User: What is the starting design, and how does it sit on its target? The target is transcription factor Adf-1-like, from Dermacentor andersoni, possibly just one domain of it.

Target sequence: MTPKVSAAMLIDAVKSHPVLYDKTHHLYKDTYHKNEIWAKIAEELGVSSALCQKKFKNLKDTFTKTKNQIRDSMKSGAGAHDVPLVKWKHFEAMTGIMEAVYQEPILCSNLEFGSFDG

Starting minibinder: SIVIRVRVWIRKRIPESEVRRLVKRLIDRLMDIGAERVEIHARYSDGVANMIVNITFYDQEGPEENIRRVLRDLGITDYTIQTRYFSEEEVNN

Computed backbone of the complex, before any changes:
């Protein structure tokens, strides 16, 4: 039997631990703590922590690729036949995680930044 | 887990005003047969829509037969299918 990591189960597990993705979390930069959480998730899913982390990275990359493709498809003037259409099963589930990642980068500022992003 | 990536090259004579509707129906039907991700790039020239369809499945038996059925139901008869299988450990993105 080949080890299997369900994307849906992994996404749900990560959502249960905001420290893994929410940079406003007070332990966000605590690598030891985050590694303990990954070990717990890996145990729950019956696979290695490295596989869980690799799969989650691939989910994040797929989300970014898909989001960019959707954004590009909304540019008018290119004609409908020049714009890709895309659908991804996990896009909505990953949106919740990824919005927490991106909604905090001083975006509501119409002013200068002194950025201290971790 | 087995990742199955299918690419379909489609050529279809169709009015330009109908291309978007066809593409949306194709995506929806492919998701209905269990695709995890579908991406379609369509170009239109001289009355012909040329489409490249990239489809990802996980652990599904016989996805090509299901895809051929969808294409037939949508009146798509001029196409080529290429299927590649990967272990999940080999896949990036």
């Amino acid at each position: 039997m080949t080890p299997k990591v369900s994307a849906a189960m992994l996404i749900d597990a990560v959502k249960s631990h905001p420290v893994l993705y929410d940079k406003t979390h007070h332990l966000y930069k605590d690598t030891y703590h985050k590694n303990e959480i990954w070990a717990k998730i890996a145990e729950e899913l019956g696979v290695s922590s490295a596989l869980c982390q690799k799969k989650f990275k691939n989910l994040k990359d797929t989300f970014t690729k898909t989001k960019n493709q959707i954004r590009d498809s909304m540019k008018s003037g290119a004609g409908a036949h020049d714009v890709p259409l895309v659908k991804w099963k996990h896009f909505e589930a990953m949106t919740g995680i990824m919005e927490a990642v991106y909604q905090e980068p001083i975006l509501c500022s119409n002013l200068e930044f002194g950025s201290f992003d971790g | 887990s087995i990742v199955i990536r299918v690419r379909v090259w489609i050529r279809k004579r169709i009015p330009e005003s109908e291309v978007r509707r066809l593409v949306k129906r194709l995506i929806d039907r492919l998701m209905d047969i269990g695709a995890e991700r579908v991406e379609i790039h369509a170009r239109y020239s001289d009355g012909v829509a040329n489409m490249i369809v990239n489809i990802t499945f996980y652990d599904q038996e016989g996805p090509e037969e299901n895809i051929r059925r969808v294409l037939r139901d949508l009146g798509i008869t001029d196409y080529t299918i290429q299927t590649r299988y990967f272990s999940e450990e080999e896949v990036n993105n």

Expert: Every structure and outcome here comes from computer prediction, not from an assay. The binder's second strand pairs with a target strand, with E36, V38 and I40 making backbone hydrogen bonds to target K89, K87 and L85. The binder's first helix lies alongside, resting V23, I27 and M31 against that same stretch, while its E16 hydrogen-bonds to target H81. Binder D28, D59 and E88 form salt bridges with target lysines.

User: Would E16Y with E88W count as affinity-maturing?

Expert: No, predicted affinity erodes, and the starting design remains the baseline. On the helix, Y16 loses the hydrogen bond to target H81. In a loop, W88 lies against target L51, K54 and K55 but gives up the salt bridge to K55. Either polar loss could be responsible.

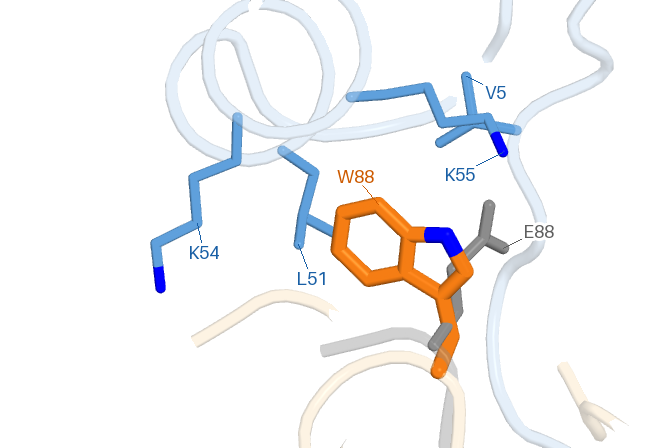
Binder substitution E88W near target L51, K54 and K55, with the old side chain gray, the new one orange and target residues blue. Here and below, any dashes link polar atoms that lie close in one sampled model; the text counts only contacts that most of the models share.

User: What's the verdict on I27Y with E36Y?

Expert: Very unfavourable, with much weaker predicted binding. I27 sits against target L85 and K87, and E36 engages target K89 and H90. With tyrosines at both, no reliable bound arrangement emerges, so neither can be singled out.

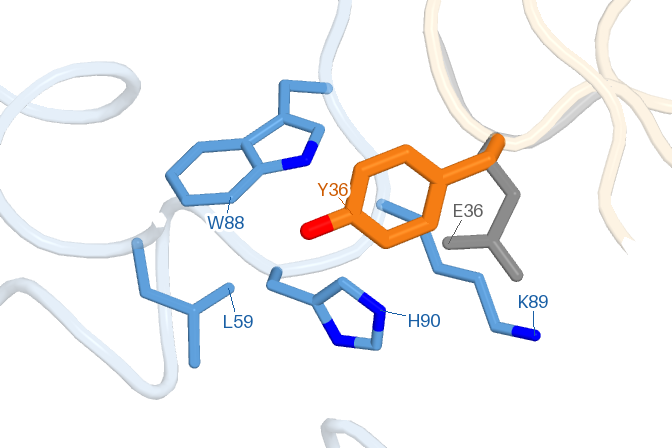
E36Y, overlaid on the baseline's pose, near target W88, K89 and H90.

User: Is R37Y bad news for binding?

Expert: Neither good nor bad in the prediction, so it isn't kept. Tyrosine preserves this strand position's contact with target V86 and W88. It loses hydrogen bonds to target T66 and Q69 but removes a positive charge near target K65, and those effects may cancel.

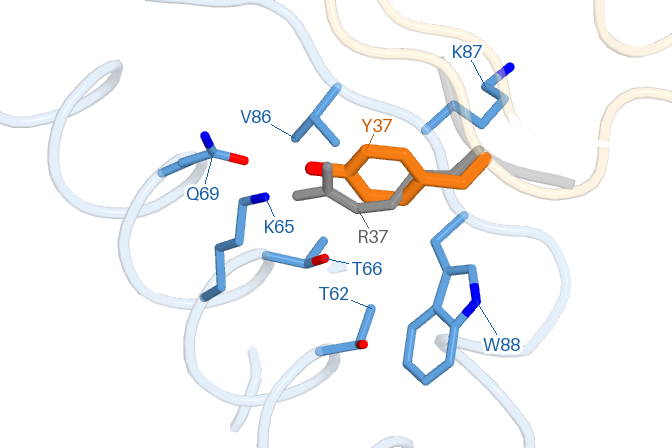
R37Y among target K65, T66, Q69, V86 and W88.

User: Does V19F with Y44W mature affinity?

Expert: Yes, predicted affinity rises, and this becomes the baseline. V19 has no consistent target contact, whereas F19 reaches from the helix to target A80, H81 and V83. W44 still leans on H81 and adds a backbone hydrogen bond to it, extending the strand pairing. Aromatic rings plausibly suit this patch by covering the histidine and its small nonpolar neighbours, though the two substitutions share the credit.

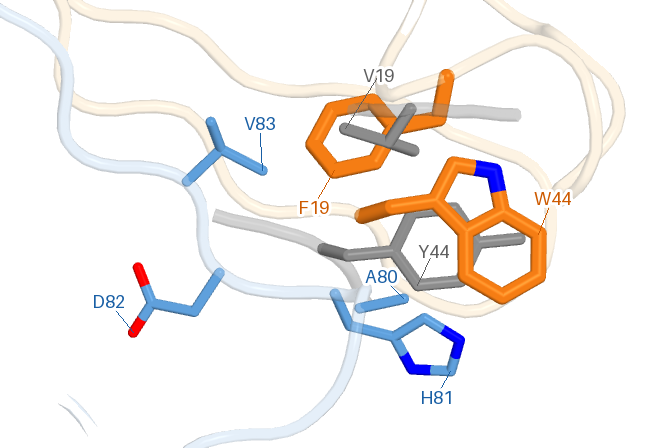
V19F and Y44W around target A80, H81, D82 and V83.

User: How do I27D and V38D fare together?

Expert: Unfavourably: modelled binding weakens, so both are dropped. D27 gains a salt bridge to target K87 but loses contact with V86, while D38 keeps the backbone bond to K87. Placing two charges along a largely nonpolar seam probably costs more than the salt bridge returns.

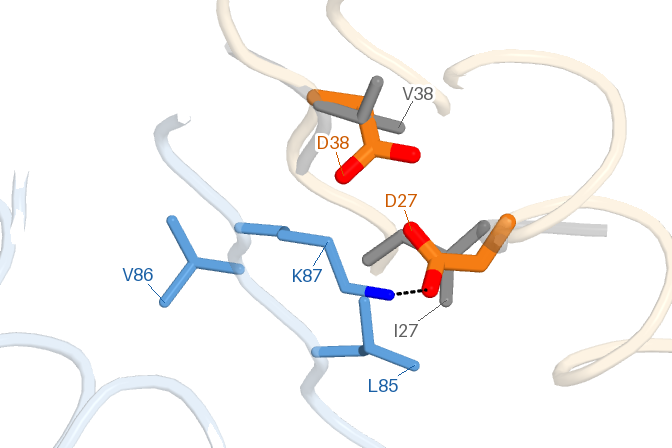
I27D and V38D beside target L85, V86 and K87.

User: Does E36D with E39Q hurt binding?

Expert: It is predicted neither to hurt nor to help, and the baseline stands. D36 keeps its backbone bond to target K89, but trades the K89 salt bridge and H90 hydrogen bond for a hydrogen bond to target W88. Q39 loses the hydrogen bond to target Q69 and touches V86 instead.

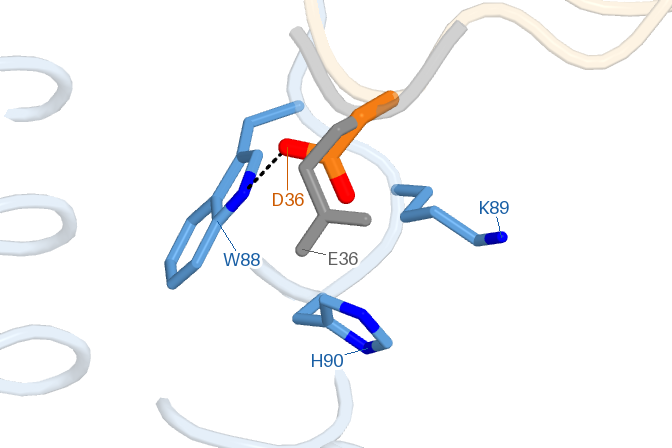
E36D beside target W88, K89 and H90.

User: Would E36I be an affinity-maturing substitution?

Expert: No, computed affinity falls. Isoleucine retains the backbone bond and packing with target K89, but its side chain can form neither the salt bridge nor a hydrogen bond. Since aspartate also gives up that salt bridge, the likelier problem is having no polar group here at all.

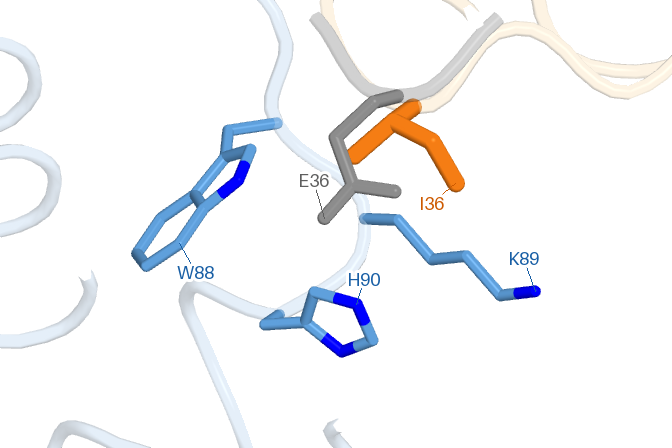
E36I beside target W88, K89 and H90.

User: What's the verdict on V38H with H41W?

Expert: Strongly unfavourable, with far weaker binding expected. In the baseline, V38 pairs with target K87, and H41 only grazes target V83 and P84. The variant cannot be placed with confidence. Larger side chains may disturb the pairing strand, but that is an inference.

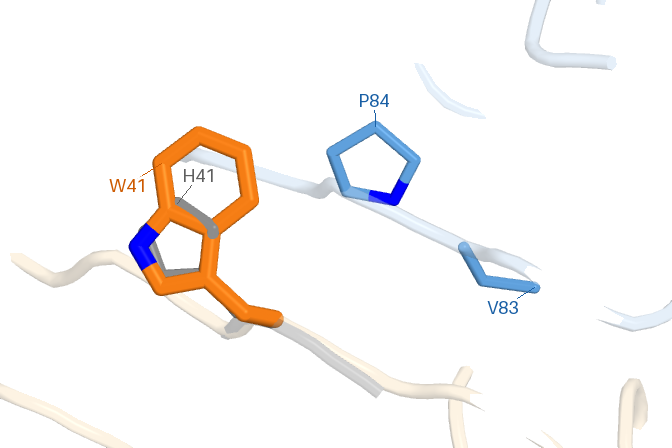
H41W, overlaid on the baseline's pose, near target V83 and P84.

User: Is R43L with D59N bad news?

Expert: Yes, for predicted binding it is. On the strand, L43 touches target D82 but cannot replace arginine's salt bridge to it. In a loop, N59 loses the salt bridge to target K4 and hardly reaches that residue. Two charge pairs disappear together, so their separate costs are unclear.

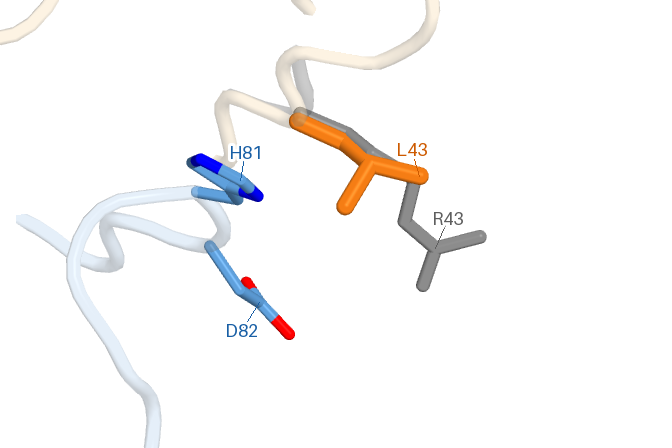
R43L near target H81 and D82.

User: Does R43V alone mature affinity?

Expert: No, it lowers predicted affinity. Valine merely brushes target H81 and D82, and binder V23 loses contact with target V83. Both nonpolar replacements remove the D82 salt bridge, suggesting that position 43 benefits from a long, positively charged side chain.

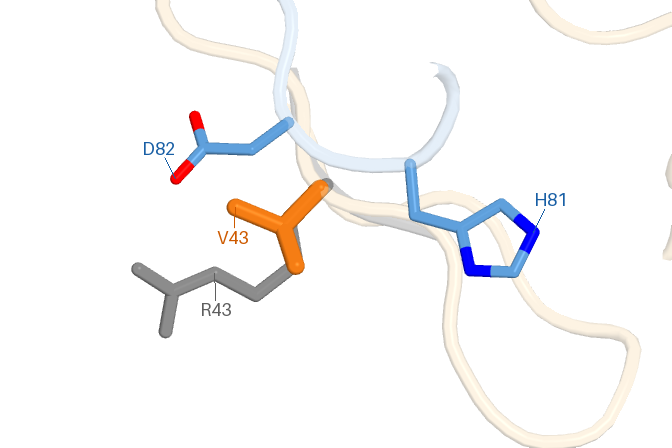
R43V near target H81 and D82.

User: Where does M31Y come out?

Expert: Far below the baseline in predicted binding. M31 extends from the helix against target K87, W88 and K89, and with tyrosine there is no trustworthy complex to inspect. A flexible methionine may fit this space in a way a rigid ring cannot.

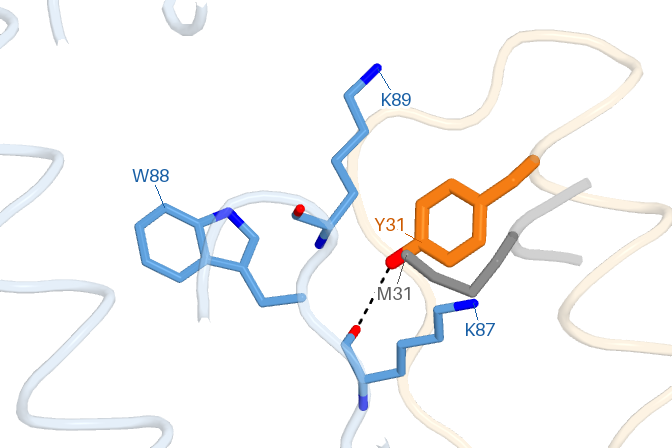
M31Y near target K87, W88 and K89.

User: Is E16T with N93Y harmful to binding?

Expert: Neither harmful nor helpful, as modelled, so neither is kept. T16 packs less against target H81 but preserves the hydrogen bond, hinting that a negative charge is unnecessary there. At the binder's tail, neither N93 nor Y93 holds a lasting target contact.

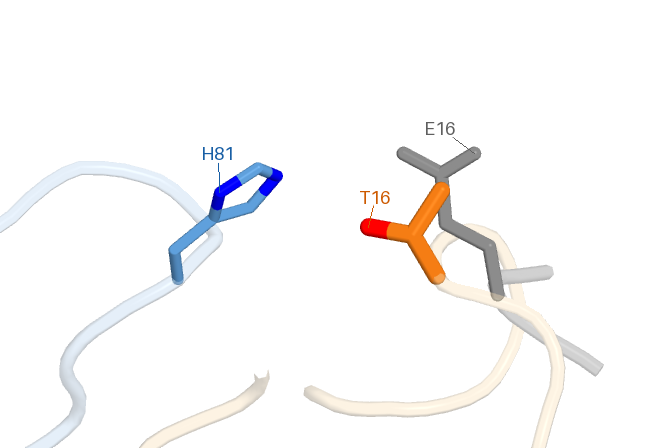
E16T beside target H81.

User: Would I27Y by itself count as affinity-maturing?

Expert: No, predicted affinity drops sharply. I27 nestles against target L85, V86 and K87, and tyrosine leaves the binder without a dependable placement. This substitution could therefore account for the second round's result on its own. Taken with the aspartate variant, it suggests a preference for a medium-sized nonpolar side chain.

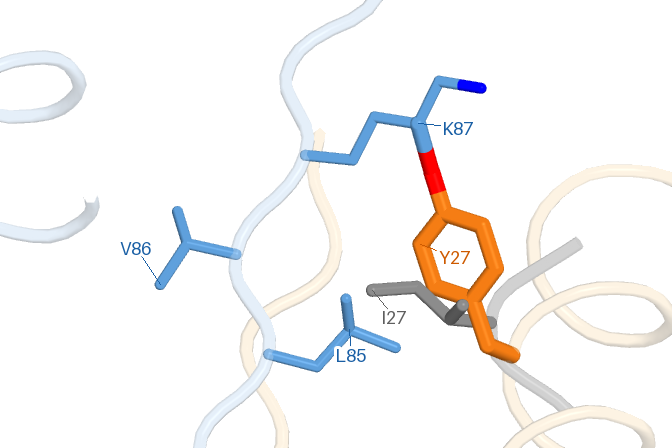
I27Y near target L85, V86 and K87.

User: What's the verdict on E36D alone?

Expert: Favourable: predicted binding improves, and it joins F19 and W44 in the baseline. Aspartate again hydrogen-bonds to target W88 and keeps the backbone bond to K89, while losing the K89 salt bridge and H90 bond. Binder E88 also regains packing against target K55. The shorter acid seems better placed, and E39Q may have masked that benefit earlier.

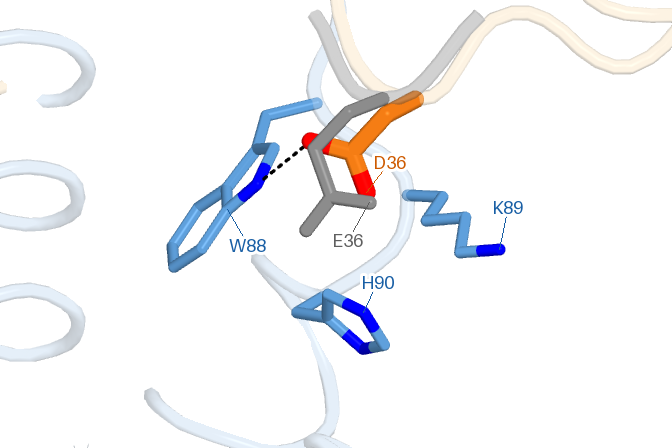
E36D with target W88, K89 and H90.

User: Is E16I with A42M bad news for binding?

Expert: Yes, the prediction is weaker binding. I16 loses the hydrogen bond to target H81, and M42 loses alanine's backbone bond to target V83. Binder F19 also comes away from H81 and V83. New contacts appear elsewhere, but this end of the interface seems to loosen, through either substitution or both.

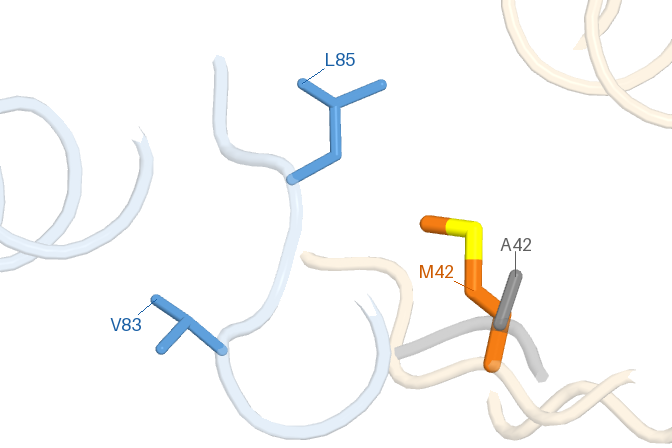
A42M near target V83 and L85.

User: Does I40V mature affinity?

Expert: No, modelled affinity declines. Valine keeps the strand's backbone bond to target L85, and the binder even gains contacts elsewhere, so the contacts don't explain the drop. The missing methyl group might matter to the binder's own packing.

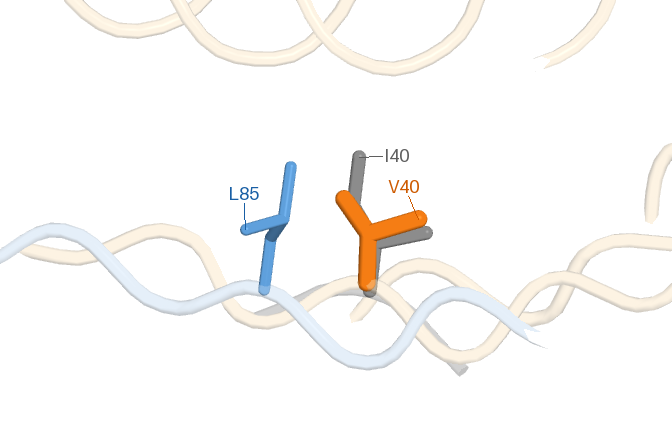
I40V beside target L85.

User: And the verdict on L22F?

Expert: Neutral, with predicted binding about unchanged and the baseline retained. Neither leucine nor phenylalanine at this helix position steadily touches the target, so the ring adds nothing evident to the interface.

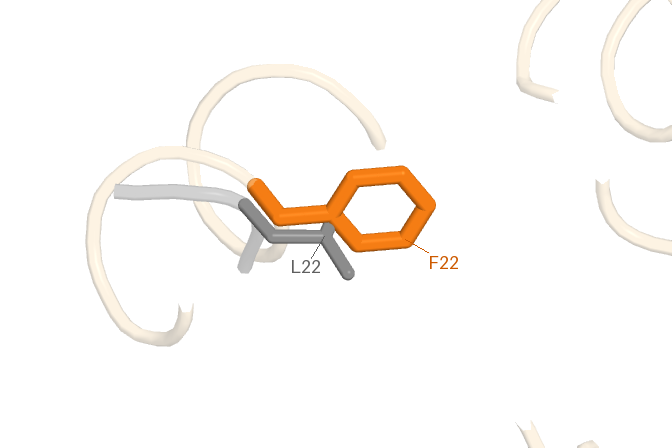
L22F, with no target residue close enough to be drawn.

User: Is R37Y with I40V bad news?

Expert: Yes, predicted binding is much weaker. Y37 lies against target T62, V86 and W88 and keeps a hydrogen bond to Q69, but loses the one to T66. V40 still pairs with target L85. Binder D36 swaps its bond to target W88 for a K89 salt bridge. R37Y was neutral on the starting design and I40V costly alone, so the larger drop may reflect the combination or the changed baseline.

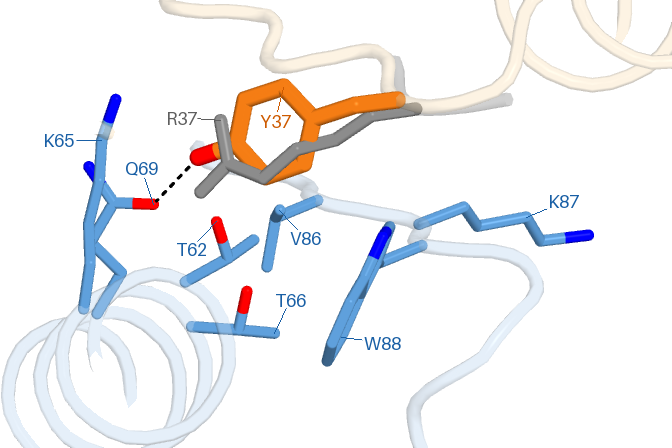
R37Y among target T62, T66, Q69, V86 and W88.

User: Which design is best overall?

Expert: The one carrying V19F, Y44W and E36D. Its interface is confidently modelled, and it is predicted to bind far better than the starting design.

Final sequence: SIVIRVRVWIRKRIPESEFRRLVKRLIDRLMDIGADRVEIHARWSDGVANMIVNITFYDQEGPEENIRRVLRDLGITDYTIQTRYFSEEEVNN

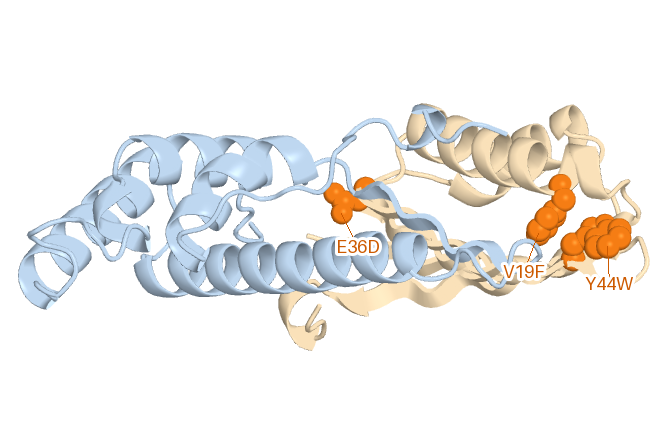
The whole final complex, with the target pale blue, the binder pale orange and side chains that differ from the start as orange spheres.

User: What does this target want from a binder?

Expert: The predictions favor a continuous strand pairing, with binder positions 36, 38, 40, 42 and 44 bonded to the backbone of target K89, K87, L85, V83 and H81. At one end they favor the aromatic pair F19 and W44 around target H81, with a hydrogen-bonding side chain at binder position 16. At the other they favor a short acid, D36, reaching target W88.

Between those ends, the preferred binder has nonpolar I27 and flexible M31 against the target strand, isoleucine at 40, and R43 opposite target D82. It also keeps salt bridges from D28, D59 and E88 to target K87, K4 and K55, although none is tested alone.

The predictions argue against tyrosine at binder positions 27 or 31, nonpolar replacements at 36 or 43, and trimming I40 to valine. On evidence from paired substitutions only, they also discourage acids at 27 and 38 and extra bulk at 38, 41 and 42.